Q: The target is a phasin domain-containing protein from Chlamydiota.

Target sequence: MEPVNPNQPPSYNQEFNQSVELFAKSFQGYQEAGFDAQKRQYEKVMNESLTIMKQAAGAMVNSHLQNLRNQLSDDLGKYMQHPDASTKAKIQEDINQLRNSSH

Starting minibinder: EEEEEEEEESAKSGSKLKKIAYRFLRENLEVIEEFKRRRSADEEEEEEEEEEEEEEEEDEDEEEEAAIEWAKSAAKMARELLKDFESS

Co-folded model of the target and the binder:
């Protein structure tokens, strides 16, 4: 299905883009937070951002964005279990791919 | 005063992102105000300028300042997102 913008409000694509940015900043904040309560706040926001990405990509019927979002979600789960530089770099790459694919 | 976090697919014009951003902003502003309240209780005697002595007095002061900086950064992010969502 092509991304046609007939008469929708501005729009699932913008919502997707903004949820990607919210995730990116929350991920950075999670890494920088020195307190568990702050880490939990960022984690909650990251998970909510992933949910909104899923809903927006689904509404756009865009399986490429759905796949990229699922990849990011998977990498975040790995990072939470074992934070290391390799997984961090993958998450940052996932974010970049999401940004490039949604414009 | 109602708290409904049900899925609202028909109103996906950023409504959920706004709710998340407002809640995140509010929670972080509350953290900042809590720390301000504690600092105000400490300096109620005089209104002197802040001192520029960099001493490692206590780890708790550094942890509190880091928490404040984090909350300020989070609040700024939330305000920018809300502005983008409502810029119409």
């Amino acid at each position: 299905m092509e991304p046609v913008n007939p008469n929708q409000p501005p729009s699932y694509n913008q919502e997707f883009n903004q949820s990607v940015e919210l995730f990116a900043k929350s991920f950075q904040g999670y890494q920088e937070a020195g307190f568990d309560a702050q880490k939990r706040q960022y984690e909650k926001v990251m998970n909510e951002s992933l949910t909104i990405m899923k809903q927006a990509a689904g509404a756009m019927v865009n399986s490429h964005l759905q796949n990229l979002r699922n990849q990011l979600s998977d990498d975040l789960g790995k990072y939470m279990q074992h934070p290391d530089a390799s997984t961090k770099a993958k998450i940052q790459e996932d974010i970049n791919q999401l940004r490039n694919s949604s414009h | 005063e109602e708290e409904e976090e049900e899925e609202e697919e028909s109103a996906k014009s950023g409504s959920k992102l706004k709710k998340i951003a407002y809640r995140f902003l509010r929670e972080n502003l509350e953290v900042i105000e809590e720390f301000k309240r504690r600092r105000s209780a400490d300096e109620e005697e005089e209104e002197e300028e802040e001192e520029e002595e960099e001493e490692e007095e206590e780890d708790e002061d550094e942890e509190e300042e880091a928490a404040i900086e984090w909350a300020k950064s989070a609040a700024k992010m939330a305000r920018e997102l809300l502005k983008d969502f409502e810029s119409s």

The structures and binding effects discussed here are all computed, and none has been measured.

What happens with K to R at position 12, L to F at 17 and E to R at 64 in the binder?

A: This variant is predicted to weaken binding. Position 12 lies in a loop, 17 in helix 2 and 64 in helix 3. Neither the start nor the variant settles into a reliable pose, so contacts cannot explain the difference. The start remains the working design.

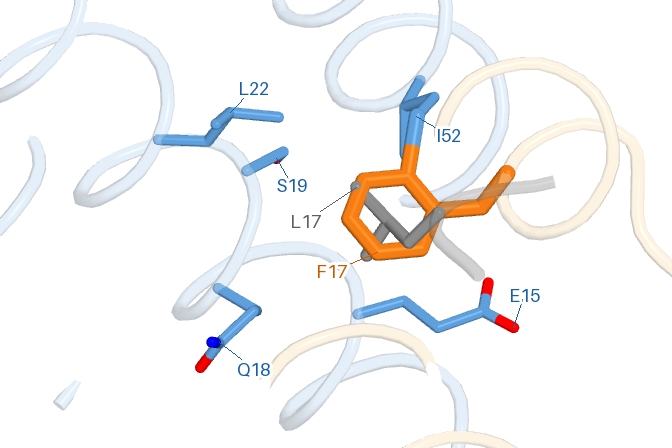
Binder L to F at position 17 beside target E15, Q18, S19, L22 and I52, with the old side chain gray, the new one orange and target residues blue. Only one of the repeated predictions is pictured each time, with dashes for its possible hydrogen bonds; some don't hold up in repeat predictions, and the text doesn't count them.

Q: And K to P at position 16 with L to F at 81?

A: These are predicted to strengthen binding, and the variant becomes the working design. A defined pose emerges, with P16 in helix 2 against target E15 and I52, and F81 in helix 3 against target L22 and K25. Both rings offer nonpolar surface that may suit these patches, though their contributions cannot be separated.

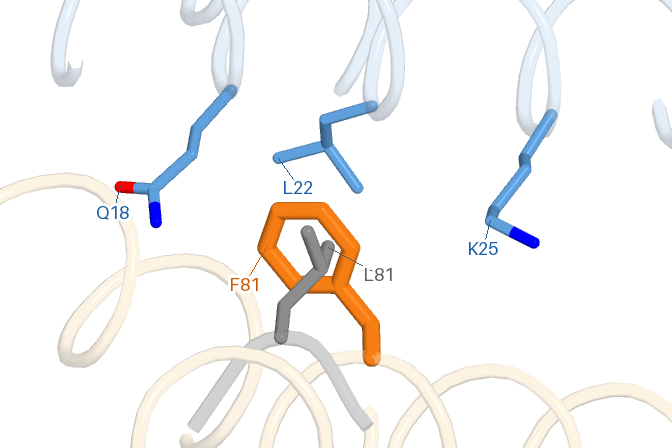
Binder L to F at position 81, with target Q18, L22 and K25.

Q: What about F to S at both 24 and 81?

A: Binding is predicted to weaken sharply, so the variant is dropped. Binder F24, in helix 2, rests on target Q41, Y42 and V45, while F81 covers target L22 and K25. Small, polar serines probably leave both patches exposed, and no dependable pose remains.

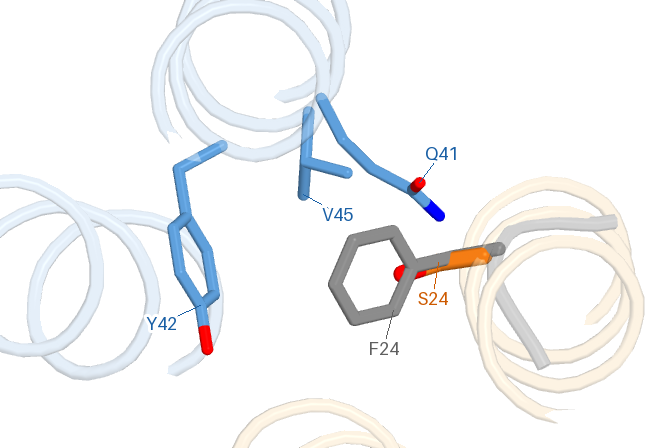
Binder F to S at position 24, with target Q41, Y42 and V45.

Q: How does the design fare with G to S at position 14, L to N at 17 and F to M at 81?

A: The combination is predicted to strengthen binding and is carried forward. Binder L17 simply lies against target E15, Q18, S19 and I52. N17 keeps most of that contact and adds hydrogen bonds to the backbone of E15 and S19, suggesting that an amide suits this polar spot. M81 covers the same target residues as the phenylalanine, and loop position 14 stays clear of the target. Elsewhere, binder I20 reaches target L22, and binder E27 hydrogen-bonds to target Q41.

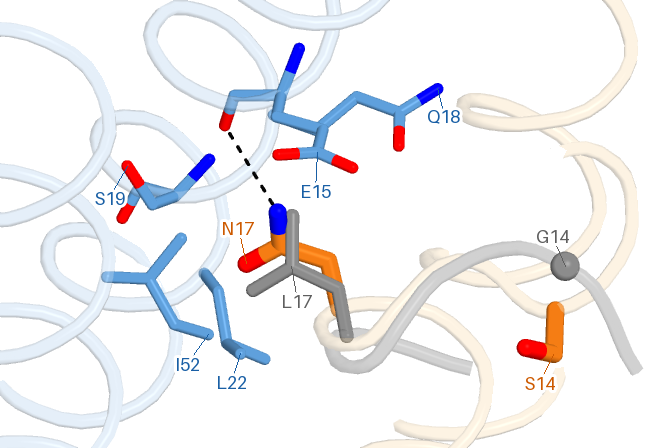
Binder L to N at position 17 and G to S at 14, with target E15, Q18, S19, L22 and I52.

Q: What follows from E to D at position 63, F to E at 85 and S to N at 88?

A: They are predicted to weaken binding greatly, leaving the pose uncertain, and are discarded. In the working design, E63 in helix 3 only grazes target F35. Binder F85 lies against target Q18 and makes a backbone hydrogen bond with it, while terminal S88 hydrogen-bonds to target Q14 and Q18. Trading the aromatic ring for a charge may undo this end of the interface.

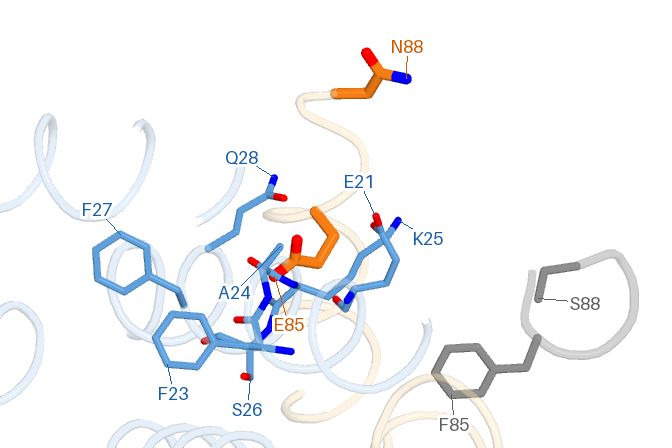
Binder S to N at position 88 and F to E at 85, overlaid on the working design's pose, with target E21 and F23 through Q28.

Q: Take N to D at position 17, A to N at 67 and A to L at 74.

A: A large weakening of binding is predicted, with no clear pose, so the working design stands. Aspartate lacks the hydrogen-bond donor of binder N17 and brings a negative charge near target E15. In helix 3, A67 touches target F35 and A74 skims target Y42, where larger side chains may not fit. Any of these could be responsible.

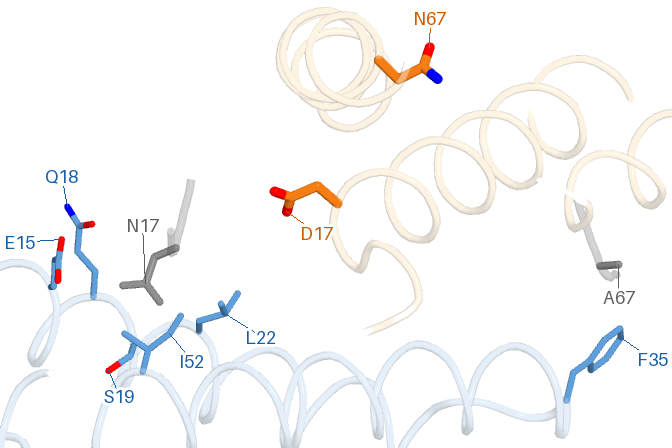
Binder N to D at position 17 and A to N at 67, overlaid on the working design's pose, with target E15, Q18, S19, L22, F35 and I52.

Q: What about R to E at position 23 and A to L at 71?

A: This pair is predicted to weaken binding severely and is not kept. Binder R23, in helix 2, forms a salt bridge with target E48 and leans on target K44 despite their like charges. Glutamate would turn that bridge into repulsion, and leucine adds bulk where A71 in helix 3 just brushes target Q38. The variant has no reliable placement.

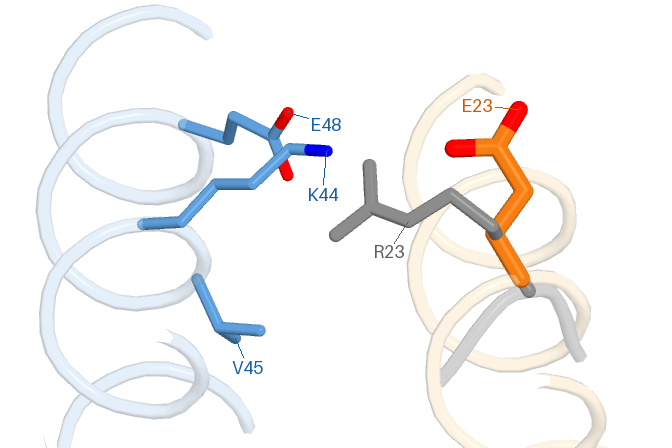
Binder R to E at position 23, with target K44, V45 and E48.

Q: And S to Y at position 15, R to L at 23 and F to Y at 24?

A: Binding is predicted to weaken greatly, the pose is lost and the substitutions are set aside. Leucine cannot pair with target E48 as binder R23 does. Tyrosine at 24 adds a hydroxyl that may fit poorly among target Q41, Y42 and V45. Another large ring replaces loop residue S15, which only skirts target Q18, so the cause is ambiguous.

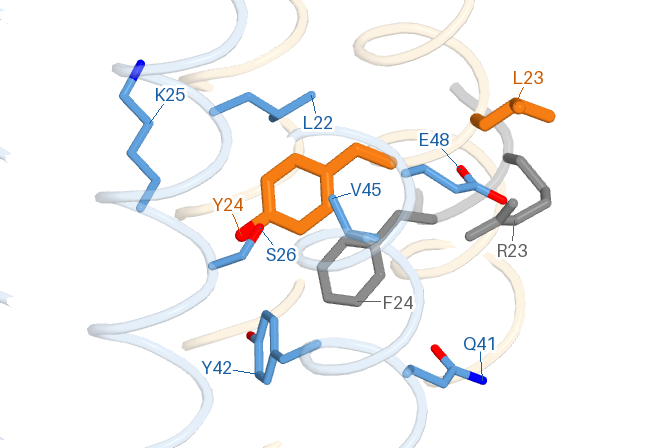
Binder F to Y at position 24 and R to L at 23, with target L22, K25, S26, Q41, Y42, V45 and E48.

Q: What do I to Y at position 20 and M to G at 81 do?

A: They are predicted to weaken binding heavily, and neither is retained. Binder I20, in helix 2, nestles among target L22, V45 and E48, where tyrosine may be too large. Glycine removes the side chain covering target L22 and K25 and tends to destabilize helices. With both sides of target L22 altered, no convincing pose forms.

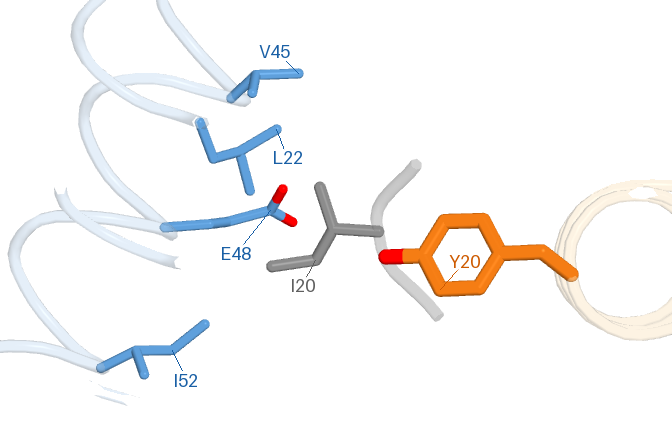
Binder I to Y at position 20, overlaid on the working design's pose, with target L22, V45, E48 and I52.

Q: Consider P to R at position 16, K to A at 83 and S to A at 88.

A: The variant is predicted to weaken binding and is passed over. Like the proline, R16 touches target I52, and it adds a salt bridge to target E15 and a hydrogen bond to target Q55. Binder N17 also gains a hydrogen bond to target S19. However, A88 loses the serine's bonds to target Q14 and Q18, N17 leaves target I52, and binder E27 loses its bond to target Q41. Position 83 makes no lasting contact either way. The losses apparently outweigh the gains.

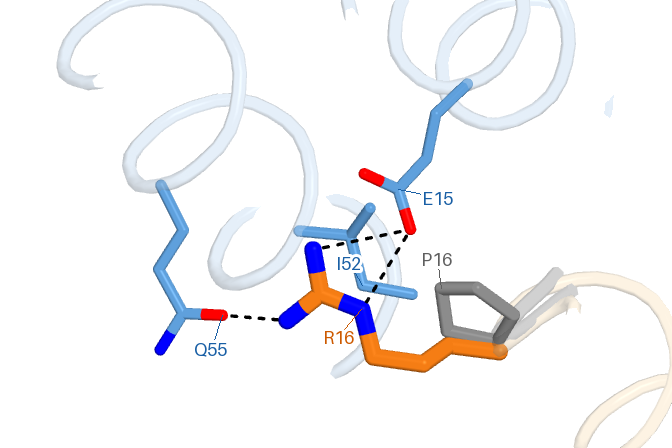
Binder P to R at position 16, with target E15, I52 and Q55.

Q: How about A to W at position 67, A to L at 71 and S to H at 88?

A: The prediction is that binding weakens sharply, with no settled pose, so these are dropped. The binder's alanines sit by target F35 and Q38, and much larger side chains could hold helix 3 away. Histidine may also fail to reproduce the hydrogen bonds from binder S88 to target Q14 and Q18.

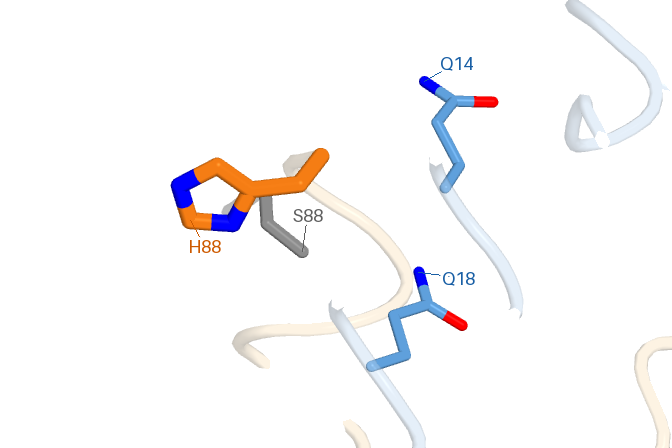
Binder S to H at position 88, with target Q14 and Q18.

Q: And E to D at position 63, A to G at 66 and F to T at 85?

A: These are predicted to weaken binding greatly and are rejected. Binder E63 is marginal at target F35, but A66 in helix 3 lies directly against that ring, and glycine removes its methyl group. Threonine offers target Q18 much less surface than binder F85 does. Either loss could account for the uncertain pose.

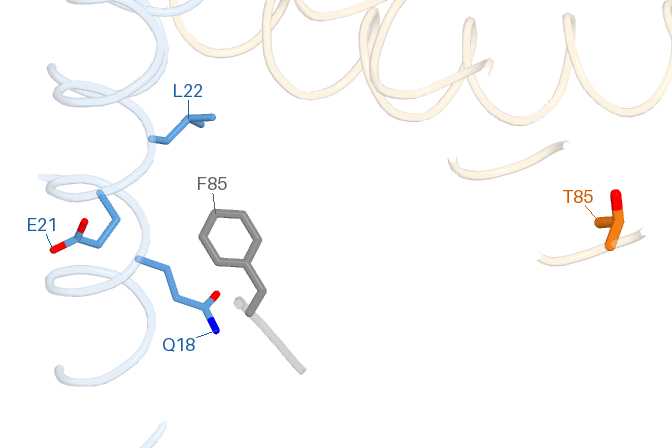
Binder F to T at position 85, overlaid on the working design's pose, with target Q18, E21 and L22.

Q: What comes of A to N at position 67, W to K at 70 and D to E at 84?

A: Binding is predicted to weaken drastically, and the working design is unchanged. Binder W70, in helix 3, spreads across target E32 through F35 and Q38, a surface that slender, charged lysine probably cannot cover. Asparagine also puts a polar group against target F35, whereas binder D84 has no regular contact to lose. No trustworthy pose survives.

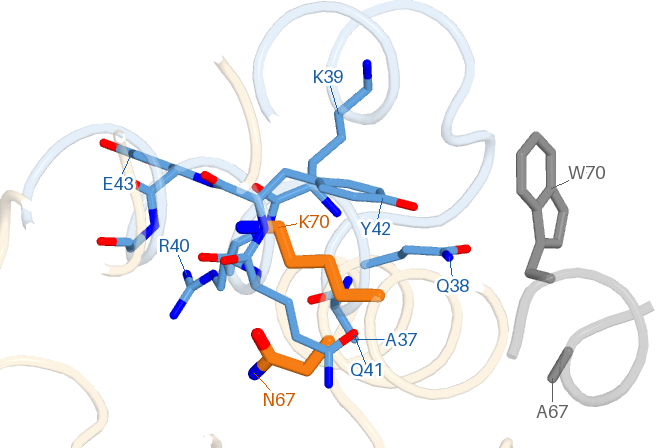
Binder W to K at position 70 and A to N at 67, overlaid on the working design's pose, with target A37 through K44.

Q: What about A to G at position 11, A to L at 21 and V to N at 31?

A: Together they are predicted to strengthen binding, giving a new working design. None of the old side chains touches the target consistently. In helix 2, L21 now reaches target L22 and N31 grazes target Q41, while loop residue G11 stays away. Binder M81 also gains contact with target E21. Fuller nonpolar cover of target L22 is a plausible reason, though it is not isolated.

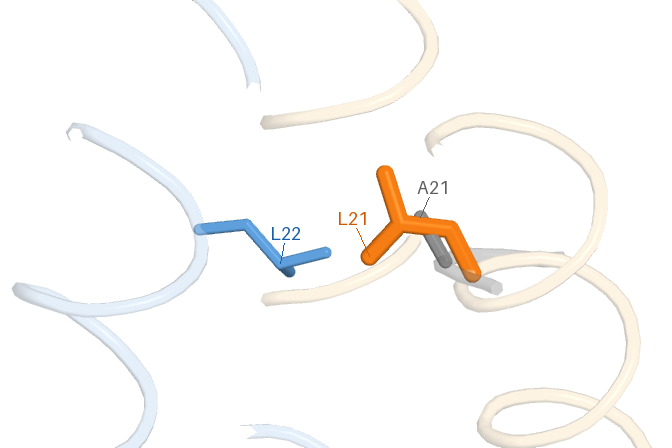
Binder A to L at position 21, with target L22.

Q: Take N to R at position 17, A to M at 66 and A to Y at 74.

A: This set is predicted to weaken binding severely and is left behind. Binder N17 hydrogen-bonds to both the backbone and side chain of target E15. Arginine complements that charge but may be too long for the space by target Q18, S19 and I52. Methionine and tyrosine could likewise crowd target F35 and Y42. Without a reliable pose, these remain guesses.

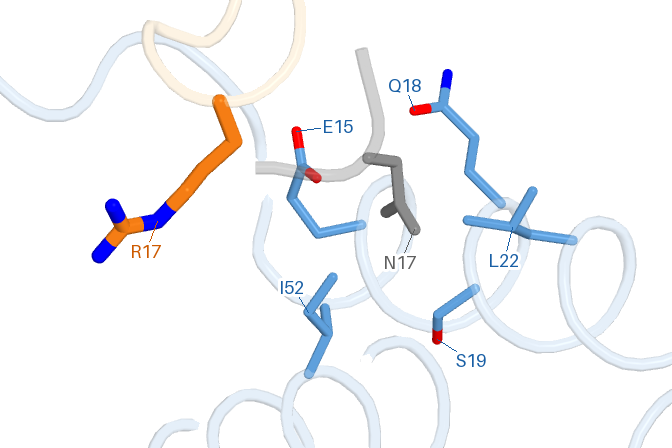
Binder N to R at position 17, overlaid on the working design's pose, with target E15, Q18, S19, L22 and I52.

Q: And E to S at position 1, N to Q at 28 and D to A at 42?

A: They are predicted to strengthen binding greatly, and this becomes the working design. In helix 2, N28 hardly reaches target Q41, but the longer Q28 hydrogen-bonds to both Q38 and Q41. Binder E27 now rests on target Q41, and N31 bonds to it while touching target F35. Meanwhile, binder W70 and M77 lose packing against target Q38 and Y42, respectively. The amide network seems the likeliest benefit. Positions 1 and 42 make no stable contact, though removing their negative charges could also help.

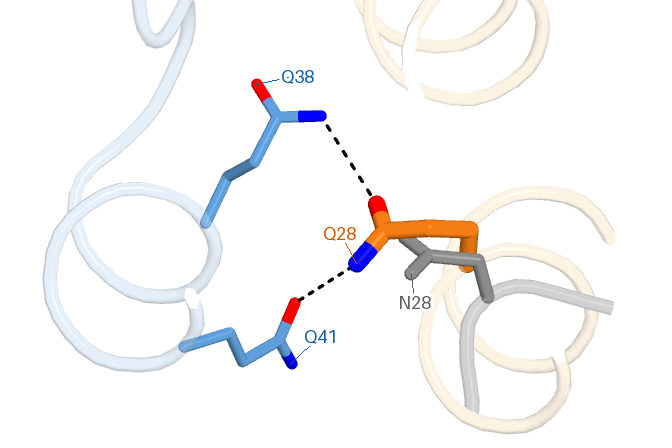
Binder N to Q at position 28, with target Q38 and Q41.

Q: What happens with S to A at position 40, A to N at 67 and W to K at 70?

A: Binding is predicted to weaken sharply, so the variant is discarded. Binder S40, in helix 2, is away from the interface. The other substitutions again replace A67, against target F35, and W70, against target G34 and F35 with a backbone hydrogen bond to Q38. The pose dissolves in both variants sharing this pair, which implicates the pair without singling out either member.

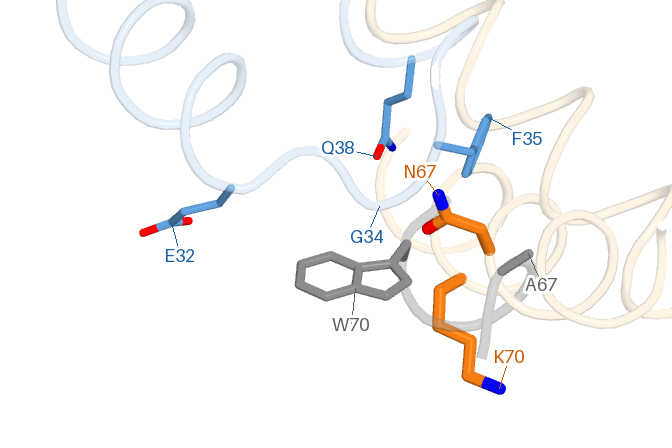
Binder W to K at position 70 and A to N at 67, overlaid on the working design's pose, with target E32, G34, F35 and Q38.

Q: How about R to S at position 23, Q to E at 28 and M to I at 77?

A: These are predicted to weaken binding greatly and are not adopted. Binder S23 loses the arginine's contacts with target K44 and E48. E28 bonds to target Q41 but no longer Q38, perhaps because glutamate cannot donate a hydrogen bond. In helix 3, I77 gives up the methionine's light touch on target K25 and Y42. Binder N31 also loses target F35 and Q41. Binder E27 trades packing for a hydrogen bond to target Q41, and W70 regains packing on target Q38, but that evidently does not compensate.

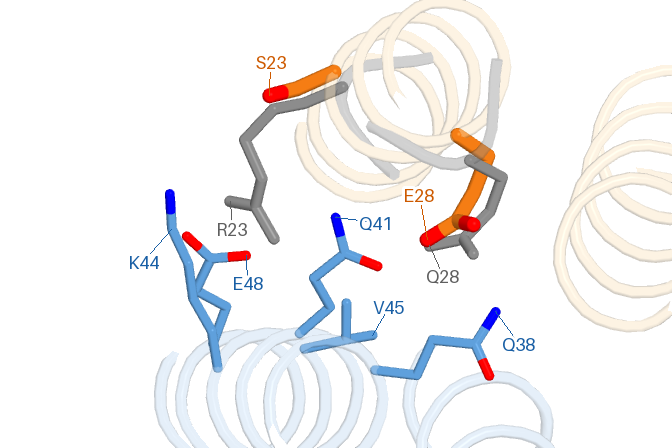
Binder Q to E at position 28 and R to S at 23, with target Q38, Q41, K44, V45 and E48.

Q: And P to D at position 16, F to S at 85 and S to Q at 88?

A: The variant is predicted to weaken binding heavily, has no definite pose and is dropped. Aspartate places a like charge near target E15, where binder P16 lies against it and I52. Serine removes the ring resting on target Q18. Binder S88 now only brushes target Q14 and Q18, so its replacement may matter less.

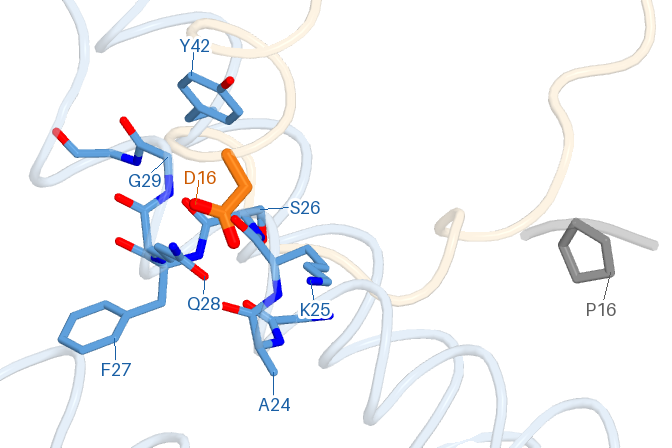
Binder P to D at position 16, overlaid on the working design's pose, with target F23 through Y30 and Y42.

Q: Which design is best overall?

A: It is the working design that took on S1, Q28 and A42, and it also carries G11, S14, P16, N17, L21, N31 and M81. It is predicted to bind far more strongly than the start, with a confidently modelled interface.

Final sequence: SEEEEEEEESGKSSSPNKKILYRFLREQLENIEEFKRRRSAAEEEEEEEEEEEEEEEEDEDEEEEAAIEWAKSAAKMAREMLKDFESS

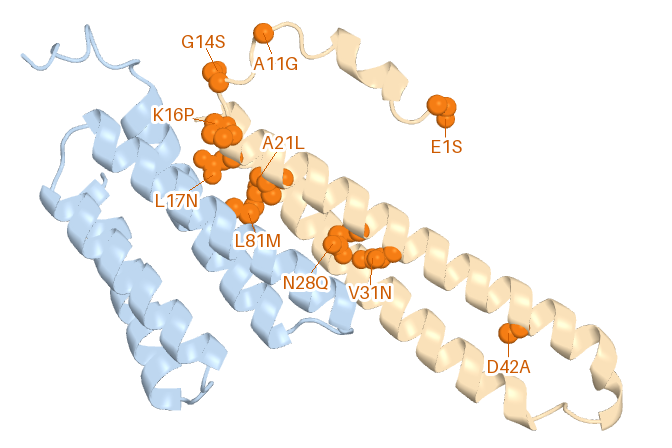
The whole final complex, with the target pale blue, the binder pale orange and side chains that differ from the start as orange spheres.

Q: What does this target want from a binder?

A: The predictions favor nonpolar side chains from binder helices 2 and 3, edged by well-placed polar groups. Binder I20, L21 and M81 surround target L22, with phenylalanine also workable at 81. Binder F24 covers target Y42 and V45, P16 meets target I52, and F85 rests on target Q18. Target F35 is met by the binder's own F35, small A67 and broad W70.

Among polar groups, they favor neutral amides: binder N17 by target E15, Q28 bridging target Q38 and Q41, and N31 at target Q41. Positive R23 pairs with target E48.

They disfavor acidic residues at binder positions 16, 17 and 23, small or charged replacements for the rings at 24, 70 and 85, serine or glycine at 81, and extra bulk at 20, 66, 67, 71 and 74. Because these substitutions all come in combinations, each preference is an inference.